# Reading a nanobody interface on a Chloroflexota thioesterase

The target is a thioesterase family protein from Chloroflexota. The site combines a strand, the loop leading into it and a neighboring helical surface.

Target sequence: MKITPPDLAHVTALPLMLRRVVPPEYSDENRHMNVRHYLALFDDAGYPLIEMIGLTPEFYARTQRGGFDLEHHVHYLNEVLIGDTVAVYARLLGRSAKRMHYMLFMVNEARANLAAVFECVNSHADLTVRRTAEWPDEIAAALDRVIAENSALGWAAPVCGVIAP

Starting nanobody: EVQLVESGGGLVQAGGSLRLSCAASGFSDTFDYSGWYRQAPGKQRVVVASIFLSGRTEYPDSVKGRFTISRDNAKNTVYLQMNSLKPEDTAVYYCAKGGWFGDRLILHWGQGTQVTVSS

Every structure and every effect on binding described here is computed, not measured. Numbering runs sequentially along each chain, without an antibody scheme.

The target's loop carries Pro15 and Leu16, its strand spans Met17 to Val21, and its helices supply Asp44, Tyr47, Pro48, Glu51, Met52 and Pro57. All mutations are in the nanobody's binding loops, CDR1 to CDR3. Each candidate is built on the current lead, initially the starting nanobody.

## Asp29→Ser/Asp32→Ile/Trp100→Phe

What happens when two CDR1 aspartates become serine and isoleucine while a CDR3 tryptophan shrinks to phenylalanine? The candidate ranks far lower and is set aside. In the current lead, Asp29 hydrogen-bonds to the target's Val21 backbone, Asp32 forms a salt bridge with target Arg20, and Trp100 lies against the helical surface. The variant cannot be placed reliably, and the three effects cannot be separated.

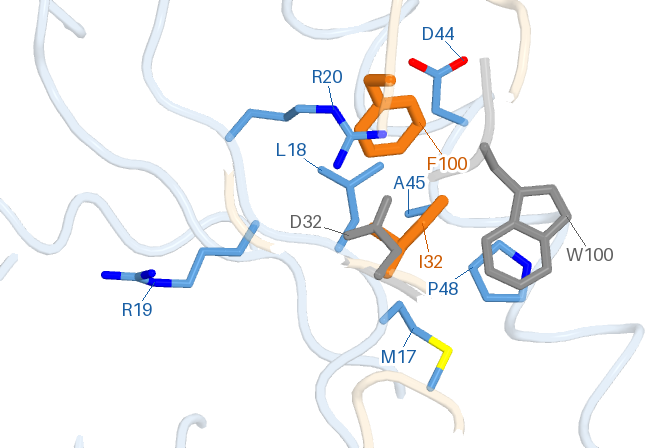
Trp100→Phe and Asp32→Ile are overlaid on the earlier pose, with old side chains gray, new ones orange and target residues, including Arg20 and Pro48, blue. Dashes in these pictures mark polar contacts in a single prediction; the description keeps to bonds found in a majority of the models.

## Asp29→Thr/Thr30→Pro/Ser54→Arg

How do threonine and proline in CDR1 fare alongside arginine in CDR2? This combination is predicted to bind far worse, so the current lead stays. Proline cannot offer the hydrogen bond that Thr30 may donate to target Arg19, and arginine may crowd the spot where Ser54 meets target Pro15. With no dependable pose, both remain inferences.

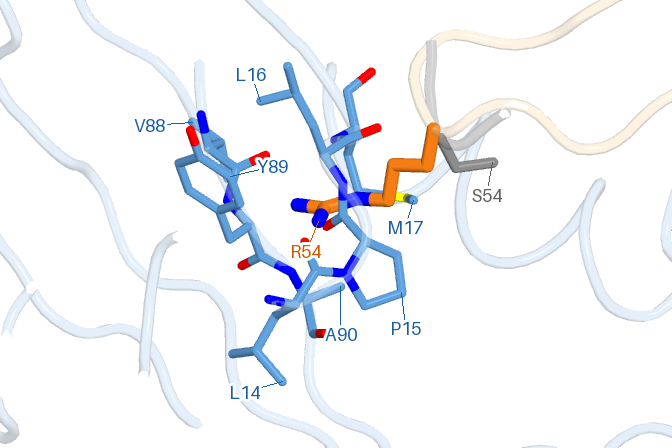
Ser54→Arg is superimposed on the earlier pose beside target Pro15 and Leu16.

## Phe101→Tyr

Does adding a hydroxyl to this CDR3 ring matter? It does: the candidate ranks higher and becomes the current lead. Phe101 only grazes target Arg20 and Asp44, whereas Tyr101 rests against Arg20 and hydrogen-bonds to it. A ring with a polar tip plausibly suits this charged patch better.

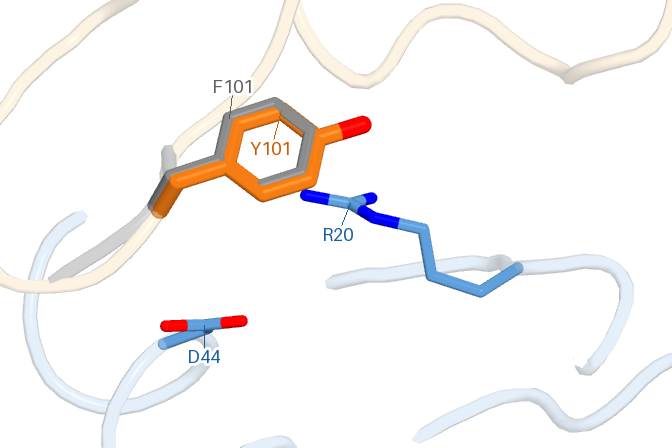
Phe101→Tyr is shown with target Arg20 and Asp44.

## Asp32→Asn

What if this CDR1 aspartate becomes a neutral amide of similar shape? The mutation is computed to be strongly unfavorable and is dropped. Asp32 touches target Leu18, hydrogen-bonds to the Arg19 backbone and pairs with Arg20. Asparagine can form hydrogen bonds but no salt bridge, so the charge probably matters, although the variant's own placement is uncertain.

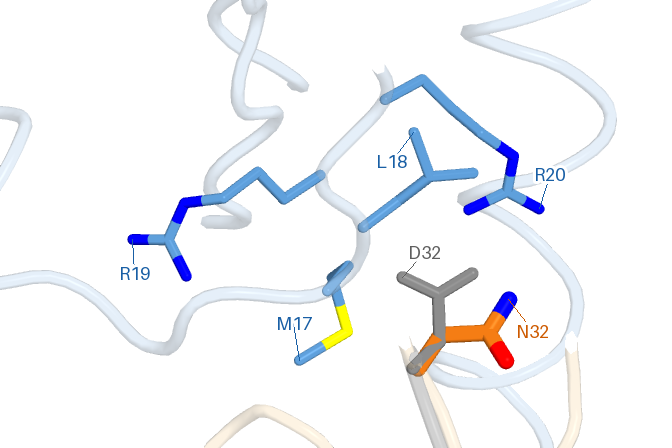
Asp32→Asn is laid onto the earlier pose near target Leu18, Arg19 and Arg20.

## Ser28→Arg/Phe52→Gln/Gly99→Val

What follows from placing arginine in CDR1, glutamine in CDR2 and valine in CDR3? The trio comes out ahead in the prediction and is carried forward. Gln52 hydrogen-bonds to target Glu51, which phenylalanine hardly reached, and Val99 sits against target Arg20, where glycine offered little surface. Arg28 stays peripheral.

Other contacts shift too. Binder Asp29 gains contact with target Arg20 and a bond to the Val21 backbone, while binder Asp32 releases target Leu18 and Arg19, and binder Leu53 also leaves Arg19. Better polar matching and fuller packing are plausible causes, but no single mutation can take the credit.

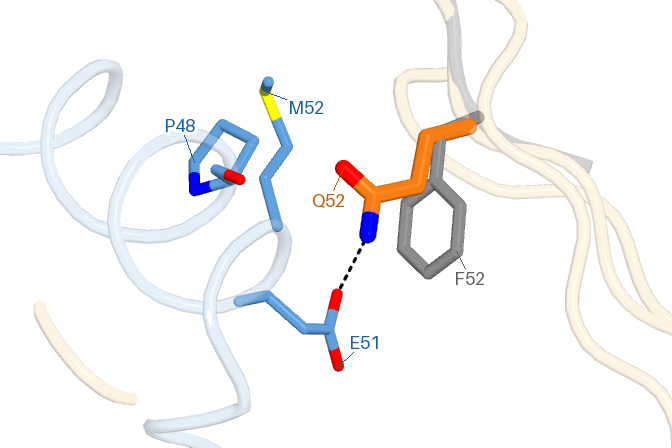
Phe52→Gln appears with target Pro48, Glu51 and Met52.

## Asp29→Tyr

How does an aromatic ring do at position 29 of CDR1? It ranks far lower, leaving the current lead in place. Asp29 lies against target Arg20 and hydrogen-bonds to the Val21 backbone. The tyrosine variant has no trustworthy pose, but a compact acid likely fits beside that arginine better than a bulky neutral ring.

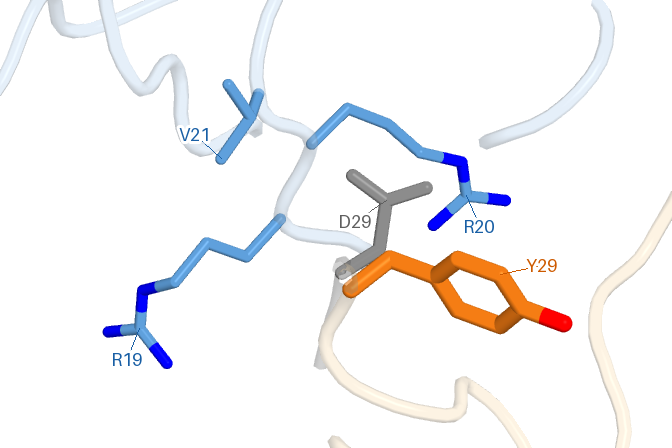
Asp29→Tyr is drawn with target Arg19, Arg20 and Val21.

## Ser54→Phe

And an aromatic ring at position 54 of CDR2? Predicted binding is far worse, and serine is kept. Ser54 touches target Pro15 and makes a backbone-to-backbone hydrogen bond with Leu16. Such a bond needs the chains close together, which a large side chain may prevent, though the model does not settle on an arrangement.

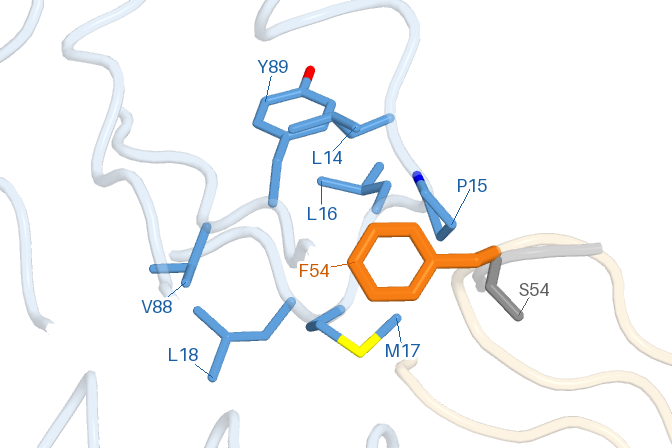
Ser54→Phe is overlaid on the earlier pose near target Pro15, Leu16 and Val88.

## Leu53→Tyr/Val99→Glu/Trp100→Phe

Where does a candidate land with tyrosine in CDR2 and glutamate and phenylalanine in CDR3? It comes out far behind in the prediction and is discarded. In the current lead, Leu53 nestles against target Leu16 and Leu18, Val99 against Arg20, and Trp100 across Tyr47, Pro48, Glu51 and Pro57. Reshaping all three may spoil that packing, but there is no reliable pose to check.

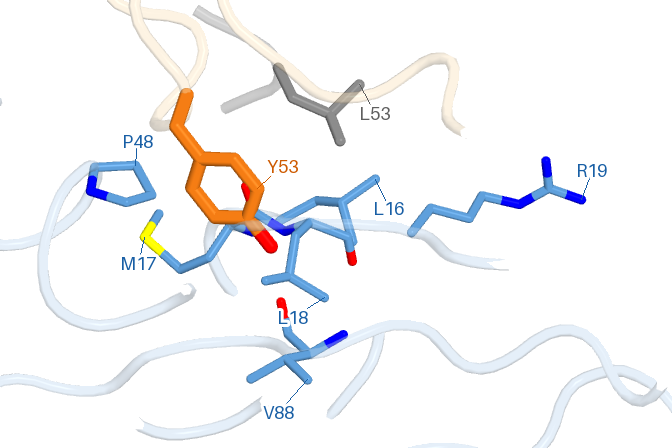
Leu53→Tyr is superimposed on the earlier pose beside target Leu16 and Leu18.

## Asp29→Glu/Trp100→Ile/Asp103→Ile

What about a longer acid in CDR1 with two isoleucines in CDR3? Together they are computed to be highly unfavorable, and none is retained. Glutamate keeps the charge of Asp29 but changes its reach, isoleucine lacks the broad face of Trp100, and Asp103 no longer meets target Tyr47. Any of these could contribute, and the binding geometry is unresolved.

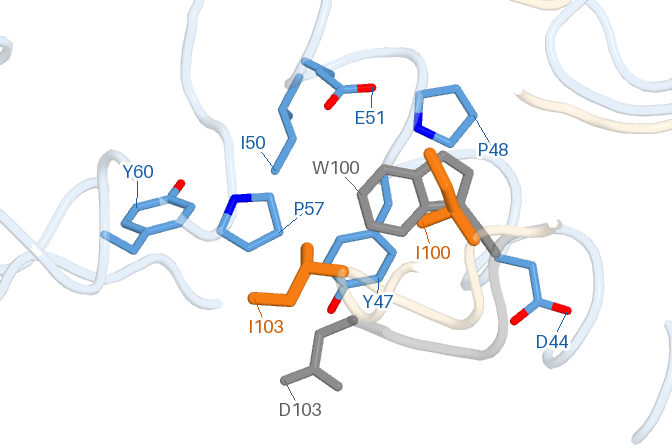
Trp100→Ile and Asp103→Ile are laid onto the earlier pose near target Tyr47, Pro48 and Glu51.

## Tyr101→Phe

Does removing the hydroxyl matter now that nearby residues have changed? Yes, the reversal ranks far lower, so tyrosine stays. In the current lead, Tyr101 merely brushes target Asp44 and no longer bonds to Arg20, yet the phenylalanine variant cannot be docked with confidence. The contacts do not explain this result.

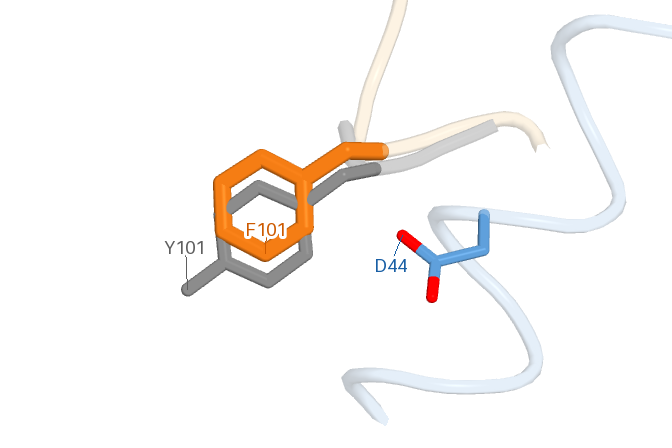
Tyr101→Phe is overlaid on the earlier pose beside target Asp44.

## Gly102→Phe

What does a phenylalanine side chain do in place of this CDR3 glycine? The candidate is predicted to bind much worse and is left behind. Gly102 hydrogen-bonds through its backbone to target Asp44. Glycine may permit a turn or close approach that phenylalanine cannot, although no firm pose confirms this.

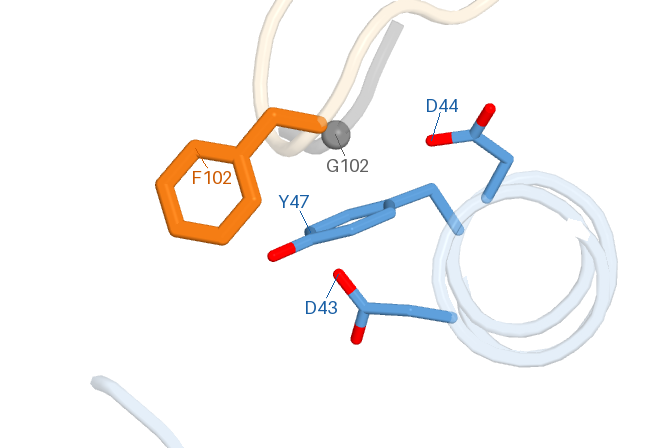
Gly102→Phe is shown with target Asp43, Asp44 and Tyr47.

## Asp103→Ile

How does isoleucine at position 103 fare alone? The prediction puts it far behind, and the current lead is unchanged. Asp103 leans on target Tyr47, so a hydrophobic replacement might seem suitable. However, the variant finds no convincing placement, perhaps because a branched side chain crowds or stiffens CDR3.

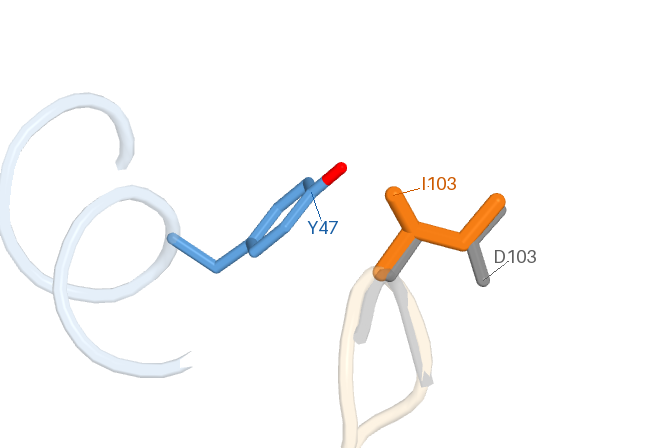
Asp103→Ile is superimposed on the earlier pose next to target Tyr47.

## Arg28→Lys/Leu53→Asp/Ser54→Glu

What comes of lysine in CDR1 plus two adjacent acids in CDR2? The candidate ranks far lower and is not kept. Arg28 only skims the target, so suspicion falls on the acids, which would bring charge to the target's nonpolar Pro15, Leu16 and Leu18. That is an inference, since the mutations come together and the pose is uncertain.

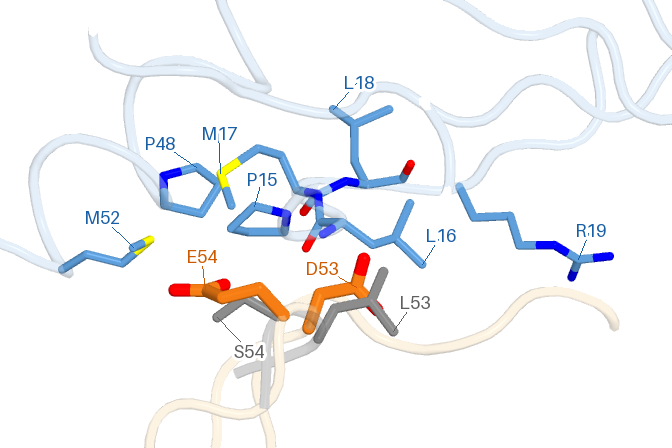
Leu53→Asp and Ser54→Glu are laid onto the earlier pose near target Pro15, Leu16 and Leu18.

## Asp103→Gly

What if position 103 has no side chain at all? The mutation is computed to be favorable, and this candidate becomes the current lead. Where aspartate rested on target Tyr47, Gly103 makes only glancing contact with Tyr47 and Asp44. Glycine may let CDR3 relax or remove repulsion near the target's Asp44, though isoleucine shows that losing the charge is not enough.

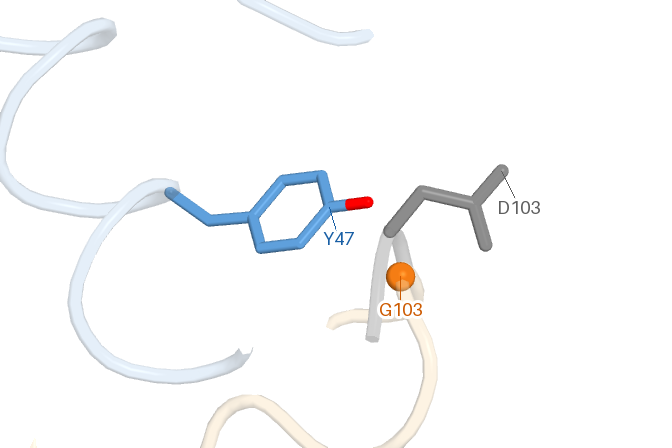
Asp103→Gly appears beside target Tyr47.

## Val99→Ile/Tyr101→Gly/Gly103→Ala

How does CDR3 respond to isoleucine, glycine and alanine at these positions? The candidate ranks lower, so the current lead stands. Ile99 lies against target Arg20 as valine did, Gly101 still just brushes Asp44, and Ala103 gains packing against Tyr47. Meanwhile, binder Trp100 loses its backbone hydrogen bond to target Arg20, suggesting a loop shift that cannot be assigned to one mutation.

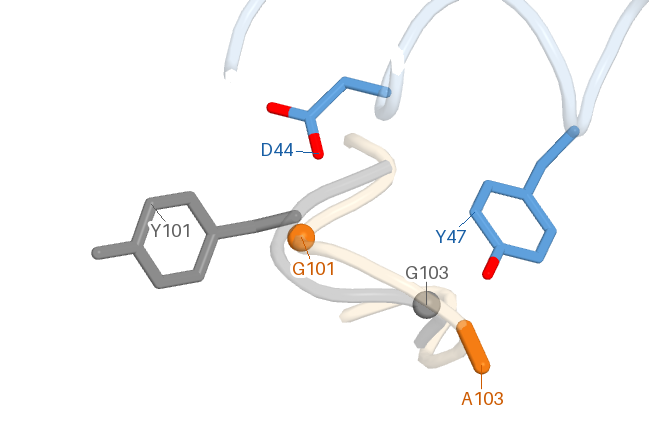
Gly103→Ala and Tyr101→Gly are drawn with target Asp44 and Tyr47.

## What this target wants from a binder

The best design carries Ser28→Arg/Phe52→Gln/Gly99→Val/Phe101→Tyr/Asp103→Gly. It ranks far higher than the start and has a confidently predicted interface.

Final nanobody: EVQLVESGGGLVQAGGSLRLSCAASGFRDTFDYSGWYRQAPGKQRVVVASIQLSGRTEYPDSVKGRFTISRDNAKNTVYLQMNSLKPEDTAVYYCAKGVWYGGRLILHWGQGTQVTVSS

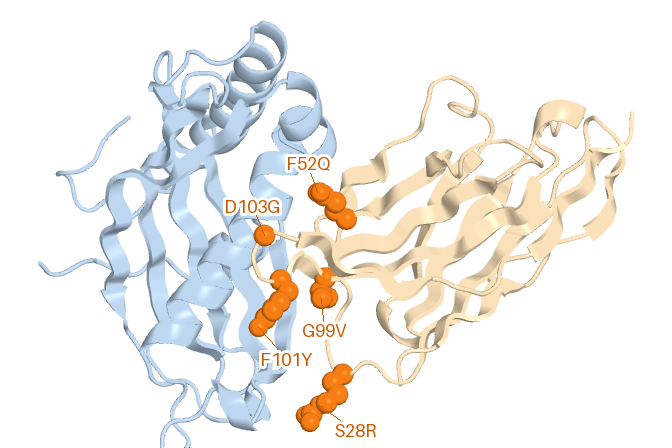
The final complex shows the target in pale blue, the binder in pale orange and side chains that differ from the start as orange spheres.

Along the target's strand, the predictions favor compact acids at binder positions 29 and 32 around target Arg20, with binder Thr30 bonding to Arg19. In CDR2, they favor aliphatic Leu53 against the target's leucines and a small residue at 54 for backbone pairing. Binder Gln52 and Arg56 add hydrogen bonds to target Glu51 and the Met52 backbone.

In CDR3, the favored arrangement has Val99 against target Arg20, broad Trp100 across the helical surface, tyrosine at 101, and glycines at 102 and 103. The predictions argue against neutralizing Asp32, putting phenylalanine at 101, or adding bulk at 29, 54, 102 or 103. Replacing Leu53 or Trp100 also looks unfavorable, though that evidence comes only from combined mutations.